# A helical minibinder against a DUF1876 domain-containing protein

The starting design was a 94-residue minibinder that laid its first and fourth helices across the strands and an adjoining loop of a DUF1876 domain-containing protein from Actinomycetota.

Target sequence, possibly a single domain of the protein: MTHTWNVTVQLFDADDLVREGRLTTAHAVLTTSAGTTLEAHGEARRNPDDPPVPEIGEELATARALRDLADRLLAATSDDIAAFEHHPVHLDA

Starting binder: SEAEELADKLIKHLKKVADVYGDPAAIKQYEELKEALREIAAASRNLKEFIRRMKEKVEELSKAPNPPVSVRFMLYQAGSLLDDAEEALEAEEQ

Folding the sequences together gives this model.
């Protein structure tokens, strides 16, 4: 039996709201085949003095969001195992 | 005022977030945030007070139980942008 899980990443840019610069935020959402969702986010900031390469900000924000999502999934797995076995567990990442 | 200018920028950005997700809960949260941003900006003496009061409002809204992911992200984004604005303001006070 094959199960399909989906991860979507949406990227939002916030140009200089108060000062010069750029904030890129990635919102990652995992949806399991059972309909359960986990979400995470990552940010990347570009200062005015940084090279103006937009893709670096998007790549960094996305990488951070996906890392956070993986950590949250591991935490959820640890909680599920602990509830089943009635003691704390630690899973290697 | 500077507070009203920041409020307008936040409203514009949060509308983009609401439009991306498009679900009724996200749209409702956007409208509530828009109203709060305008009211608090008009009532605040300066930008620092506006940021403080809006961060408190976002925290209050974030206590709602079991929001959909769209609403959770919208509130996170609002808080993150307010933190960014606060940091920039503190840098100017040097």
């Amino acid at each position: 039996m094959t199960h399909t899980w989906n991860v979507t990443v949406q990227l939002f840019d916030a140009d200089d709201l108060v000062r010069e610069g750029r904030l890129t935020t990635a919102h990652a959402v995992l949806t399991t085949s059972a309909g359960t969702t986990l979400e995470a986010h990552g940010e990347a900031r570009r200062n005015p003095d940084d090279p103006p390469v937009p893709e670096i900000g998007e790549e960094l924000a996305t990488a951070r969001a996906l890392r956070d999502l993986a950590d949250r999934l591991l935490a959820a797995t640890s909680d599920d195992i602990a509830a089943f076995e009635h003691h704390p567990v630690h899973l290697d990442a | 005022s500077e507070a009203e200018e920041l409020a307008d920028k936040l409203i514009k950005h949060l509308k983009k977030v609401a439009d991306v997700y498009g679900d009724p809960a996200a749209i409702k949260q956007y409208e509530e945030l828009k109203e709060a941003l305008r009211e608090i900006a008009a009532a605040s003496r300066n930008l620092k007070e506006f940021i403080r009061r809006m961060k408190e409002k976002v925290e209050e809204l974030s206590k709602a139980p079991n929001p959909p992911v769209s609403v959770r992200f919208m509130l996170y984004q609002a808080g993150s942008l307010l933190d960014d604005a606060e940091e920039a303001l503190e840098a100017e006070e040097q």

On helix 1, binder Val17, Val20 and Tyr21 gathered around target Phe12. Helix 4 ran past target Glu39, His41, Thr25, Glu43 and Arg45, and both helices touched Leu17 and Val18 in the target's loop. The structures and binding effects described here may be plausible, but all were computed and none was measured. Each round made one or two swaps in the parent sequence, meaning the best design up to that point.

## The strand face and its edges

Round 1 combined Y21M+A88E. Binder Tyr21 had rested against target Gln10 and Phe12 and hydrogen-bonded to His27, while binder Ala88 touched target Val18 and Arg19. The predicted effect was strongly negative. The binder could not be placed reliably, so the new contacts were unknown. Losing the tyrosine may have mattered, but the two swaps could not be separated here.

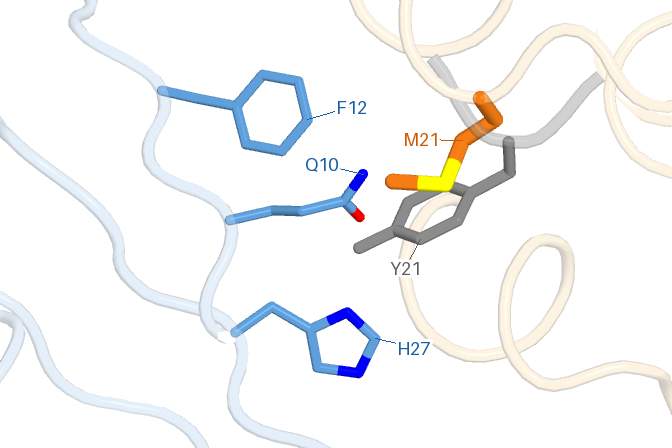
Y21M, with the old side chain in gray, the new one in orange, and target Gln10, Phe12 and His27 in blue. In every panel, a dashed line is a polar contact in that particular model; the discussion ignores those that don't recur across predictions.

In round 2, L81W replaced a binder leucine that lay against target Leu17. This variant was predicted to bind more weakly. No dependable pose emerged, perhaps because the indole was too bulky for the space beside the loop.

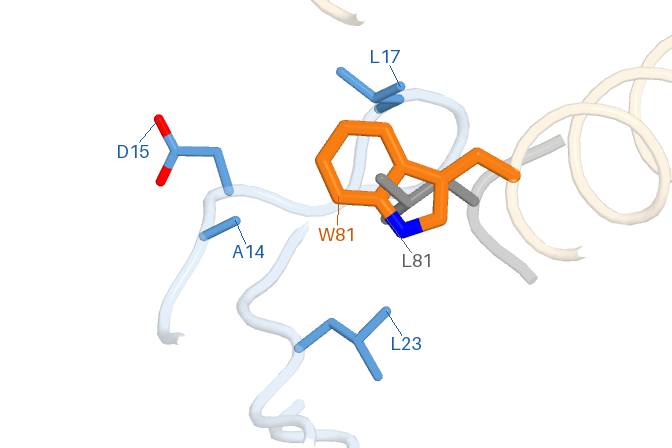
L81W beside target Ala14, Asp15, Leu17 and Leu23.

Round 3 tried Q77R, where the binder's glutamine had touched and hydrogen-bonded to target Thr25. Predicted binding was essentially unchanged, and the parent sequence stayed. Arginine kept the Thr25 bond, added one to the target's Asp13 backbone and reached Phe12. However, binder Tyr21 lost its own contact with Phe12, which may have cancelled the gain.

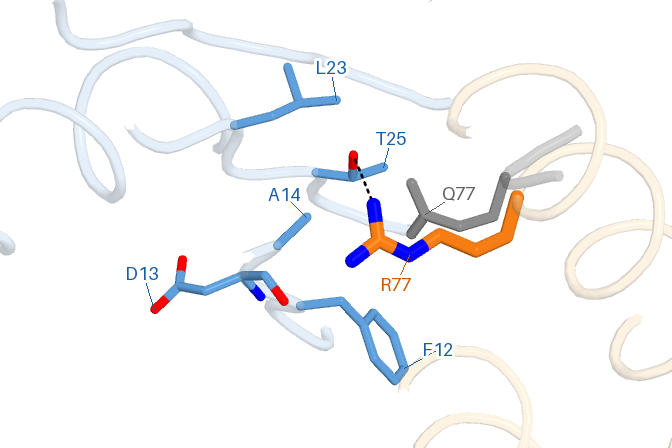
Q77R among target Phe12, Asp13 and Thr25.

V20L+V69R, in round 4, changed binder valines that touched target Phe12 and Glu39, respectively. The pair was predicted to bind far more weakly. Although arginine near a glutamate looks attractive, there was no trustworthy pose to show a salt bridge. Either larger side chain might have crowded the interface.

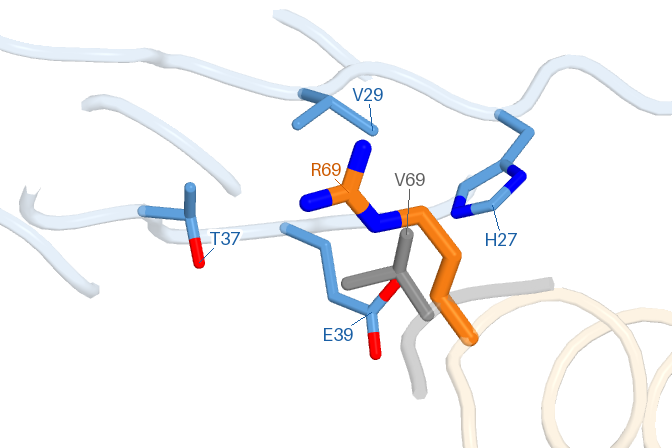
V69R near target His27, Val29, Thr37 and Glu39.

## Helix 1 and the ends of helix 4

Round 5 paired H13F+A88G. Binder His13 had sat against target Ala14, and Ala88 against target Val18 and Arg19. The predicted effect was about neutral, and neither swap was kept. Phenylalanine spread over target Phe12, Ala14 and Leu17, but glycine made no lasting contact. Binder Leu6 also left target Leu17, and binder Lys9 lost its bond to that residue's backbone, so gains and losses may have balanced.

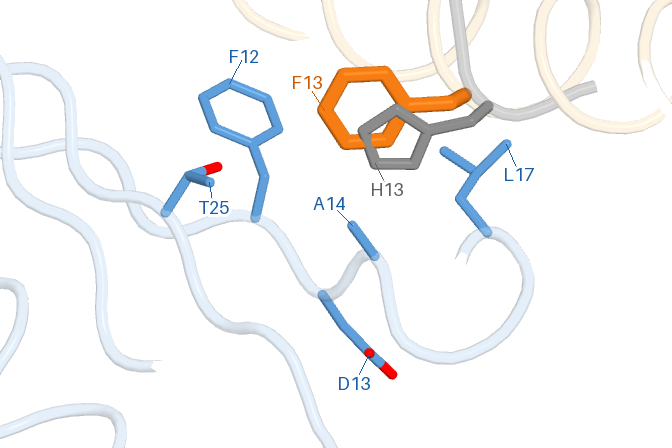
H13F with target Phe12, Ala14 and Leu17.

With Y21I, round 6 replaced the binder ring that met target Gln10, Phe12 and His27. The effect on predicted binding was negative. Isoleucine touched only His27, without a hydrogen bond, and more distant contacts lapsed, including the bond from binder Ser80 to target Glu43. Tyrosine's reach and hydroxyl probably helped seat the whole binder.

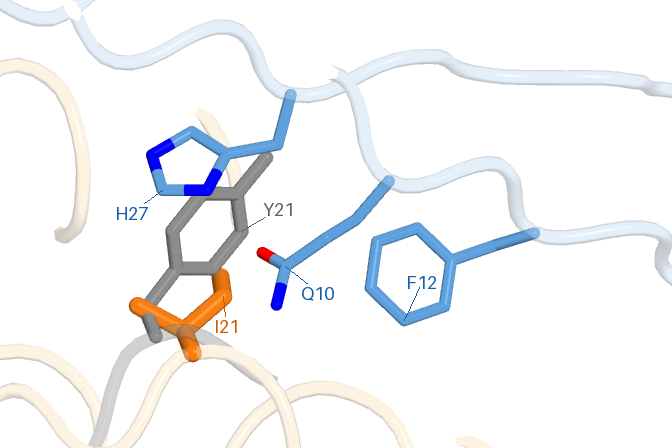
Y21I near target Gln10, Phe12 and His27, with the old binder laid onto the new pose.

Round 7 introduced K9N+A88E. Binder Lys9 had leaned on target Leu17 and bonded to its backbone, while Ala88 met target Val18 and Arg19. The design was predicted to bind more weakly. Asparagine still touched Leu17 but lacked the bond, and glutamate retained only Arg19. A looser hold on the loop, from either swap, was a plausible cause.

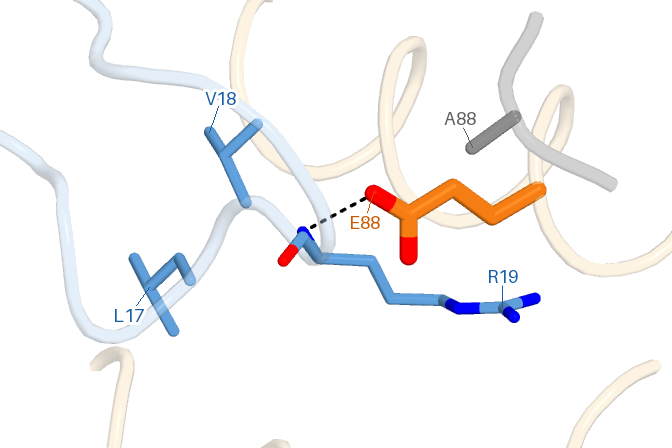
A88E beside target Leu17, Val18 and Arg19.

In round 8 the swaps were K16H+R72K. Binder Lys16 had no persistent partner, whereas binder Arg72 formed a salt bridge with target Glu39. The predicted effect was positive, and this became the parent sequence. Lysine preserved the bridge, and histidine just grazed target Phe12. Binder Leu81, Ala85 and Leu89 gained contacts with target Ala14, Leu17 and Val18, respectively. Helix 4 may have settled closer, though neither swap could be credited alone.

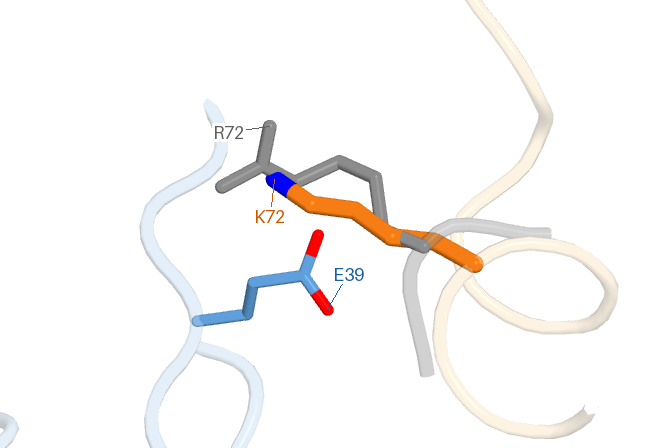
R72K opposite target Glu39.

## Around target Phe12, Ala14 and Leu17

Round 9 made Y21E. In the new parent sequence, binder Tyr21 hydrogen-bonded to target Gln10 and His27 and lay against Gln10 and Phe12. Much weaker binding was predicted, and no reliable placement was found. A charge beside Phe12 was probably unwelcome, and like methionine and isoleucine, glutamate lacked the hydroxyl-bearing ring.

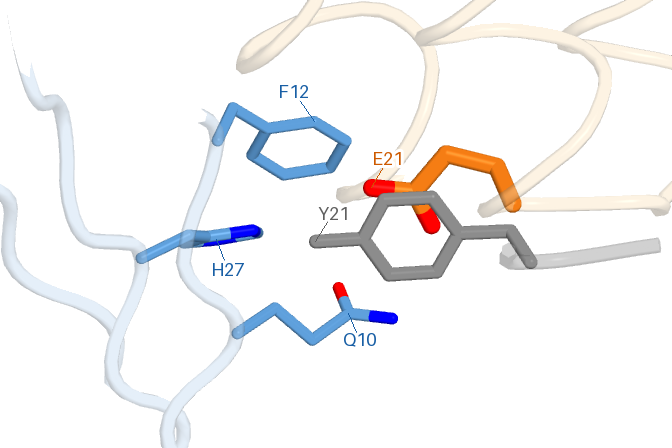
Y21E with target Gln10, Phe12 and His27.

H13W followed in round 10, enlarging the binder residue that touched target Ala14. Its predicted effect was strongly negative. Tryptophan reached both Phe12 and Ala14 on the target, but binder Gln77 lost its bond to target Thr25, and binder Leu6 and Leu81 also lost contacts. Fitting the larger ring may have displaced both helices.

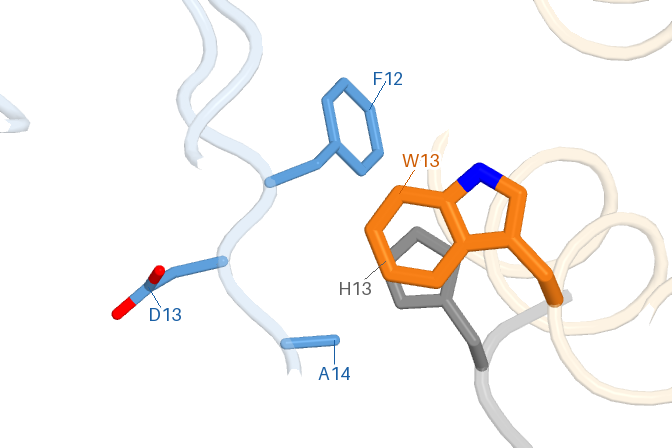
H13W next to target Phe12, Asp13 and Ala14.

Round 11 shrank the same neighbour of target Ala14 with H13A. The variant was predicted to bind far more weakly. Alanine had no stable contact, and binder Ala85 and Leu89 came away from the target's loop. Histidine's size or polarity seemed to suit this site.

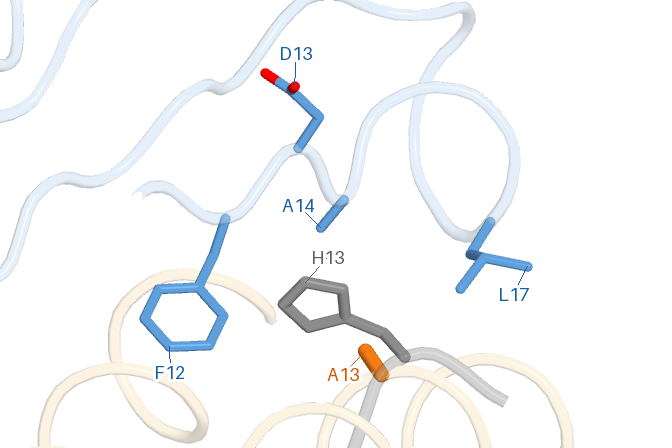
H13A near target Phe12, Asp13, Ala14 and Leu17.

Round 12 combined L10V+A88Q, at binder positions that had touched target Leu17 and the Val18–Arg19 pair, respectively. A large negative effect was predicted. Glutamine added hydrogen bonds to the backbone of Val18 and Arg19, but valine scarcely reached Leu17, and binder His13 and Leu81 lost target Ala14. The new bonds apparently did not make up for poorer packing, whichever swap caused it.

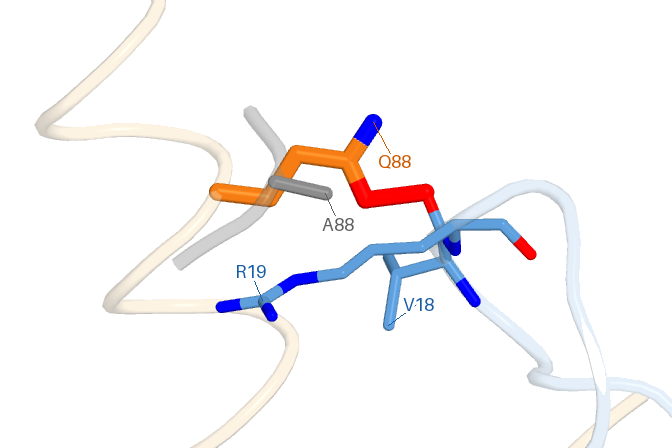
A88Q alongside target Val18 and Arg19.

In round 13, H13F alone replaced the binder histidine resting on target Ala14. The predicted effect was strongly negative, with no credible pose. The same swap had been tolerated in round 5, alongside A88G and before K16H+R72K. Its effect therefore seemed to depend on context, in a way the contacts did not explain.

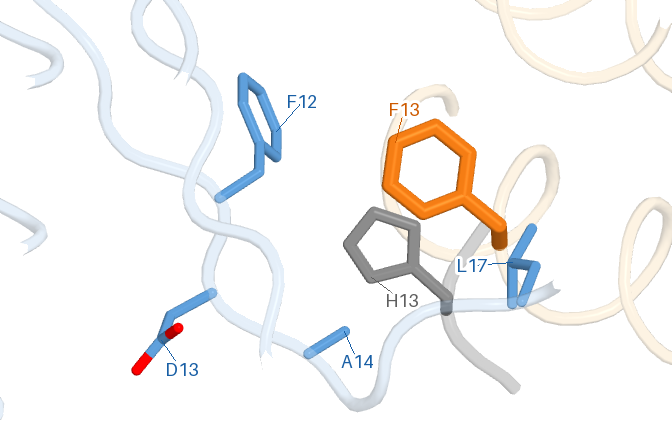
H13F beside target Phe12, Asp13, Ala14 and Leu17.

## Around target Leu23, Glu43 and Arg45

Round 14 tried D84F. Binder Asp84 had formed a salt bridge with target Arg45 while lying near the negative charge of target Asp16. The variant was predicted to bind more tightly and became the parent sequence. Phenylalanine nestled among target Leu17, Gly21, Arg22, Leu23 and Arg45, although the helix 4 contacts gained in round 8 disappeared. Covering this patch and removing the repulsion probably outweighed the lost bridge.

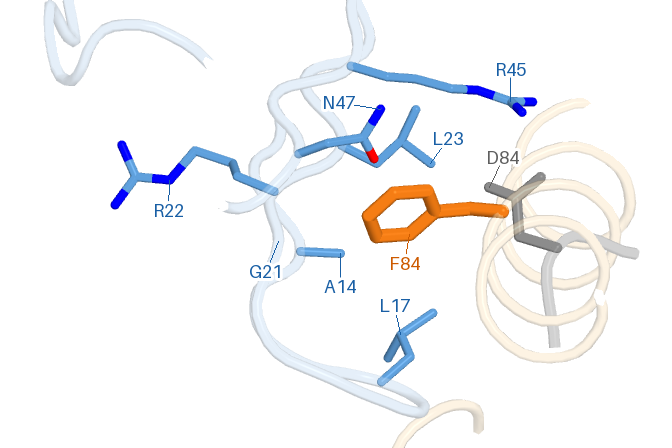
D84F among target Leu17, Gly21, Arg22, Leu23 and Arg45.

Round 15 made Q77R+F84M, changing the binder glutamine bonded to target Thr25 and the phenylalanine on that patch. The predicted effect was positive, and both swaps were carried forward. Methionine kept the ring's partners and added target Val18, while arginine repeated its round 3 contacts. Binder Lys12 gained a salt bridge and His13 a hydrogen bond to target Asp16, though binder Lys9, Phe73 and Tyr76 gave up contacts. Since Q77R had been neutral earlier, flexible methionine or the combination may have been responsible, but F84M was never tested alone.

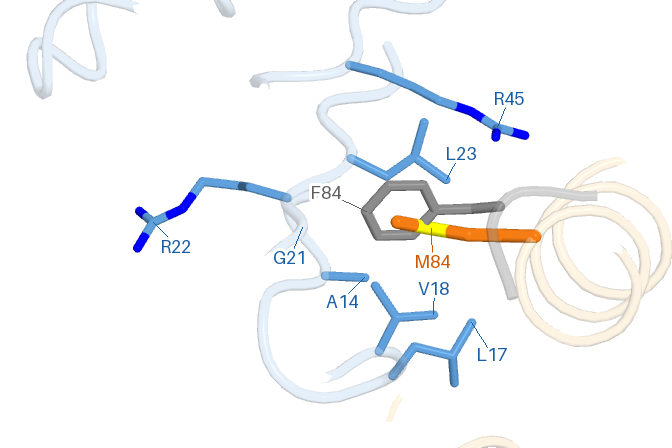
F84M with target Leu17, Val18, Gly21, Arg22, Leu23 and Arg45.

Round 16 brought V17P+S80V. Binder Val17 had touched target Phe12, and Ser80 had hydrogen-bonded to target Glu43. This design was predicted to bind far more weakly. Proline still met Phe12, and valine touched target Leu23 and Glu43 without the bond. Binder Val20 and Tyr21 lost their packing against target Gln10. Proline may have distorted helix 1, and the missing serine hydroxyl could also have contributed.

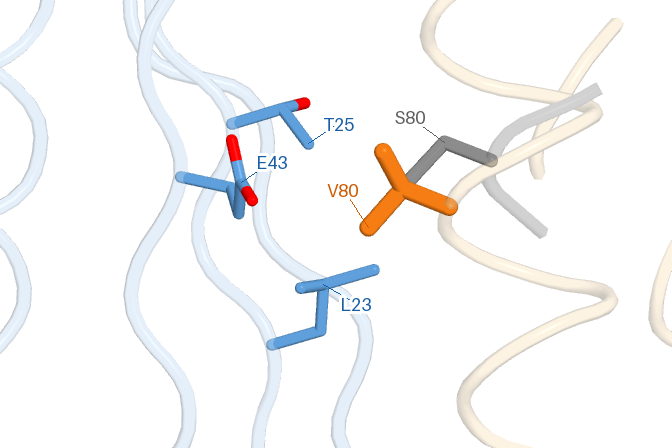
S80V near target Leu23, Thr25 and Glu43.

## The whole interface

The best design came from round 15. It carried K16H+R72K+Q77R+D84M relative to the start and was predicted to bind far more tightly, with a confidently modelled interface.

Final binder: SEAEELADKLIKHLKHVADVYGDPAAIKQYEELKEALREIAAASRNLKEFIRRMKEKVEELSKAPNPPVSVKFMLYRAGSLLDMAEEALEAEEQ

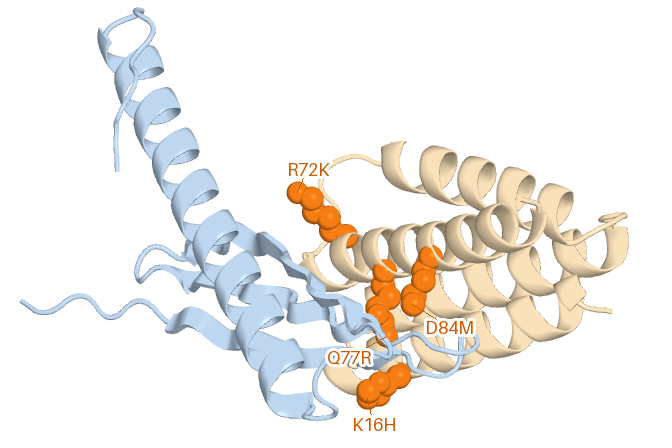
The final complex, with the target in pale blue, the binder in pale orange and side chains that differ from the start as orange spheres.

The predictions favored a sizeable hydrophobic side chain, methionine or phenylalanine, at binder position 84, between target Leu17, Leu23 and Arg45. On helix 1 they favored keeping Tyr21 for its ring and hydroxyl, and His13 against target Ala14. Binder Val17, Val20 and Phe73 supplied nonpolar cover for target Phe12, as binder Leu10 and Leu81 did for target Leu17. Around these patches, the preferred design set binder Lys12 and Lys72 against target Asp16 and Glu39, binder Arg77 against target Thr25 and the Asp13 backbone, and the binder's Tyr76 and Ser80 hydroxyls against target Glu43.

The predictions argued against replacing binder Tyr21 or His13, putting tryptophan at 81, or leaving aspartate at 84. On the less certain evidence of paired swaps, they also discouraged proline within helix 1, shorter side chains at 9 and 10, valine at 80, and larger side chains at 20, 69 and 88.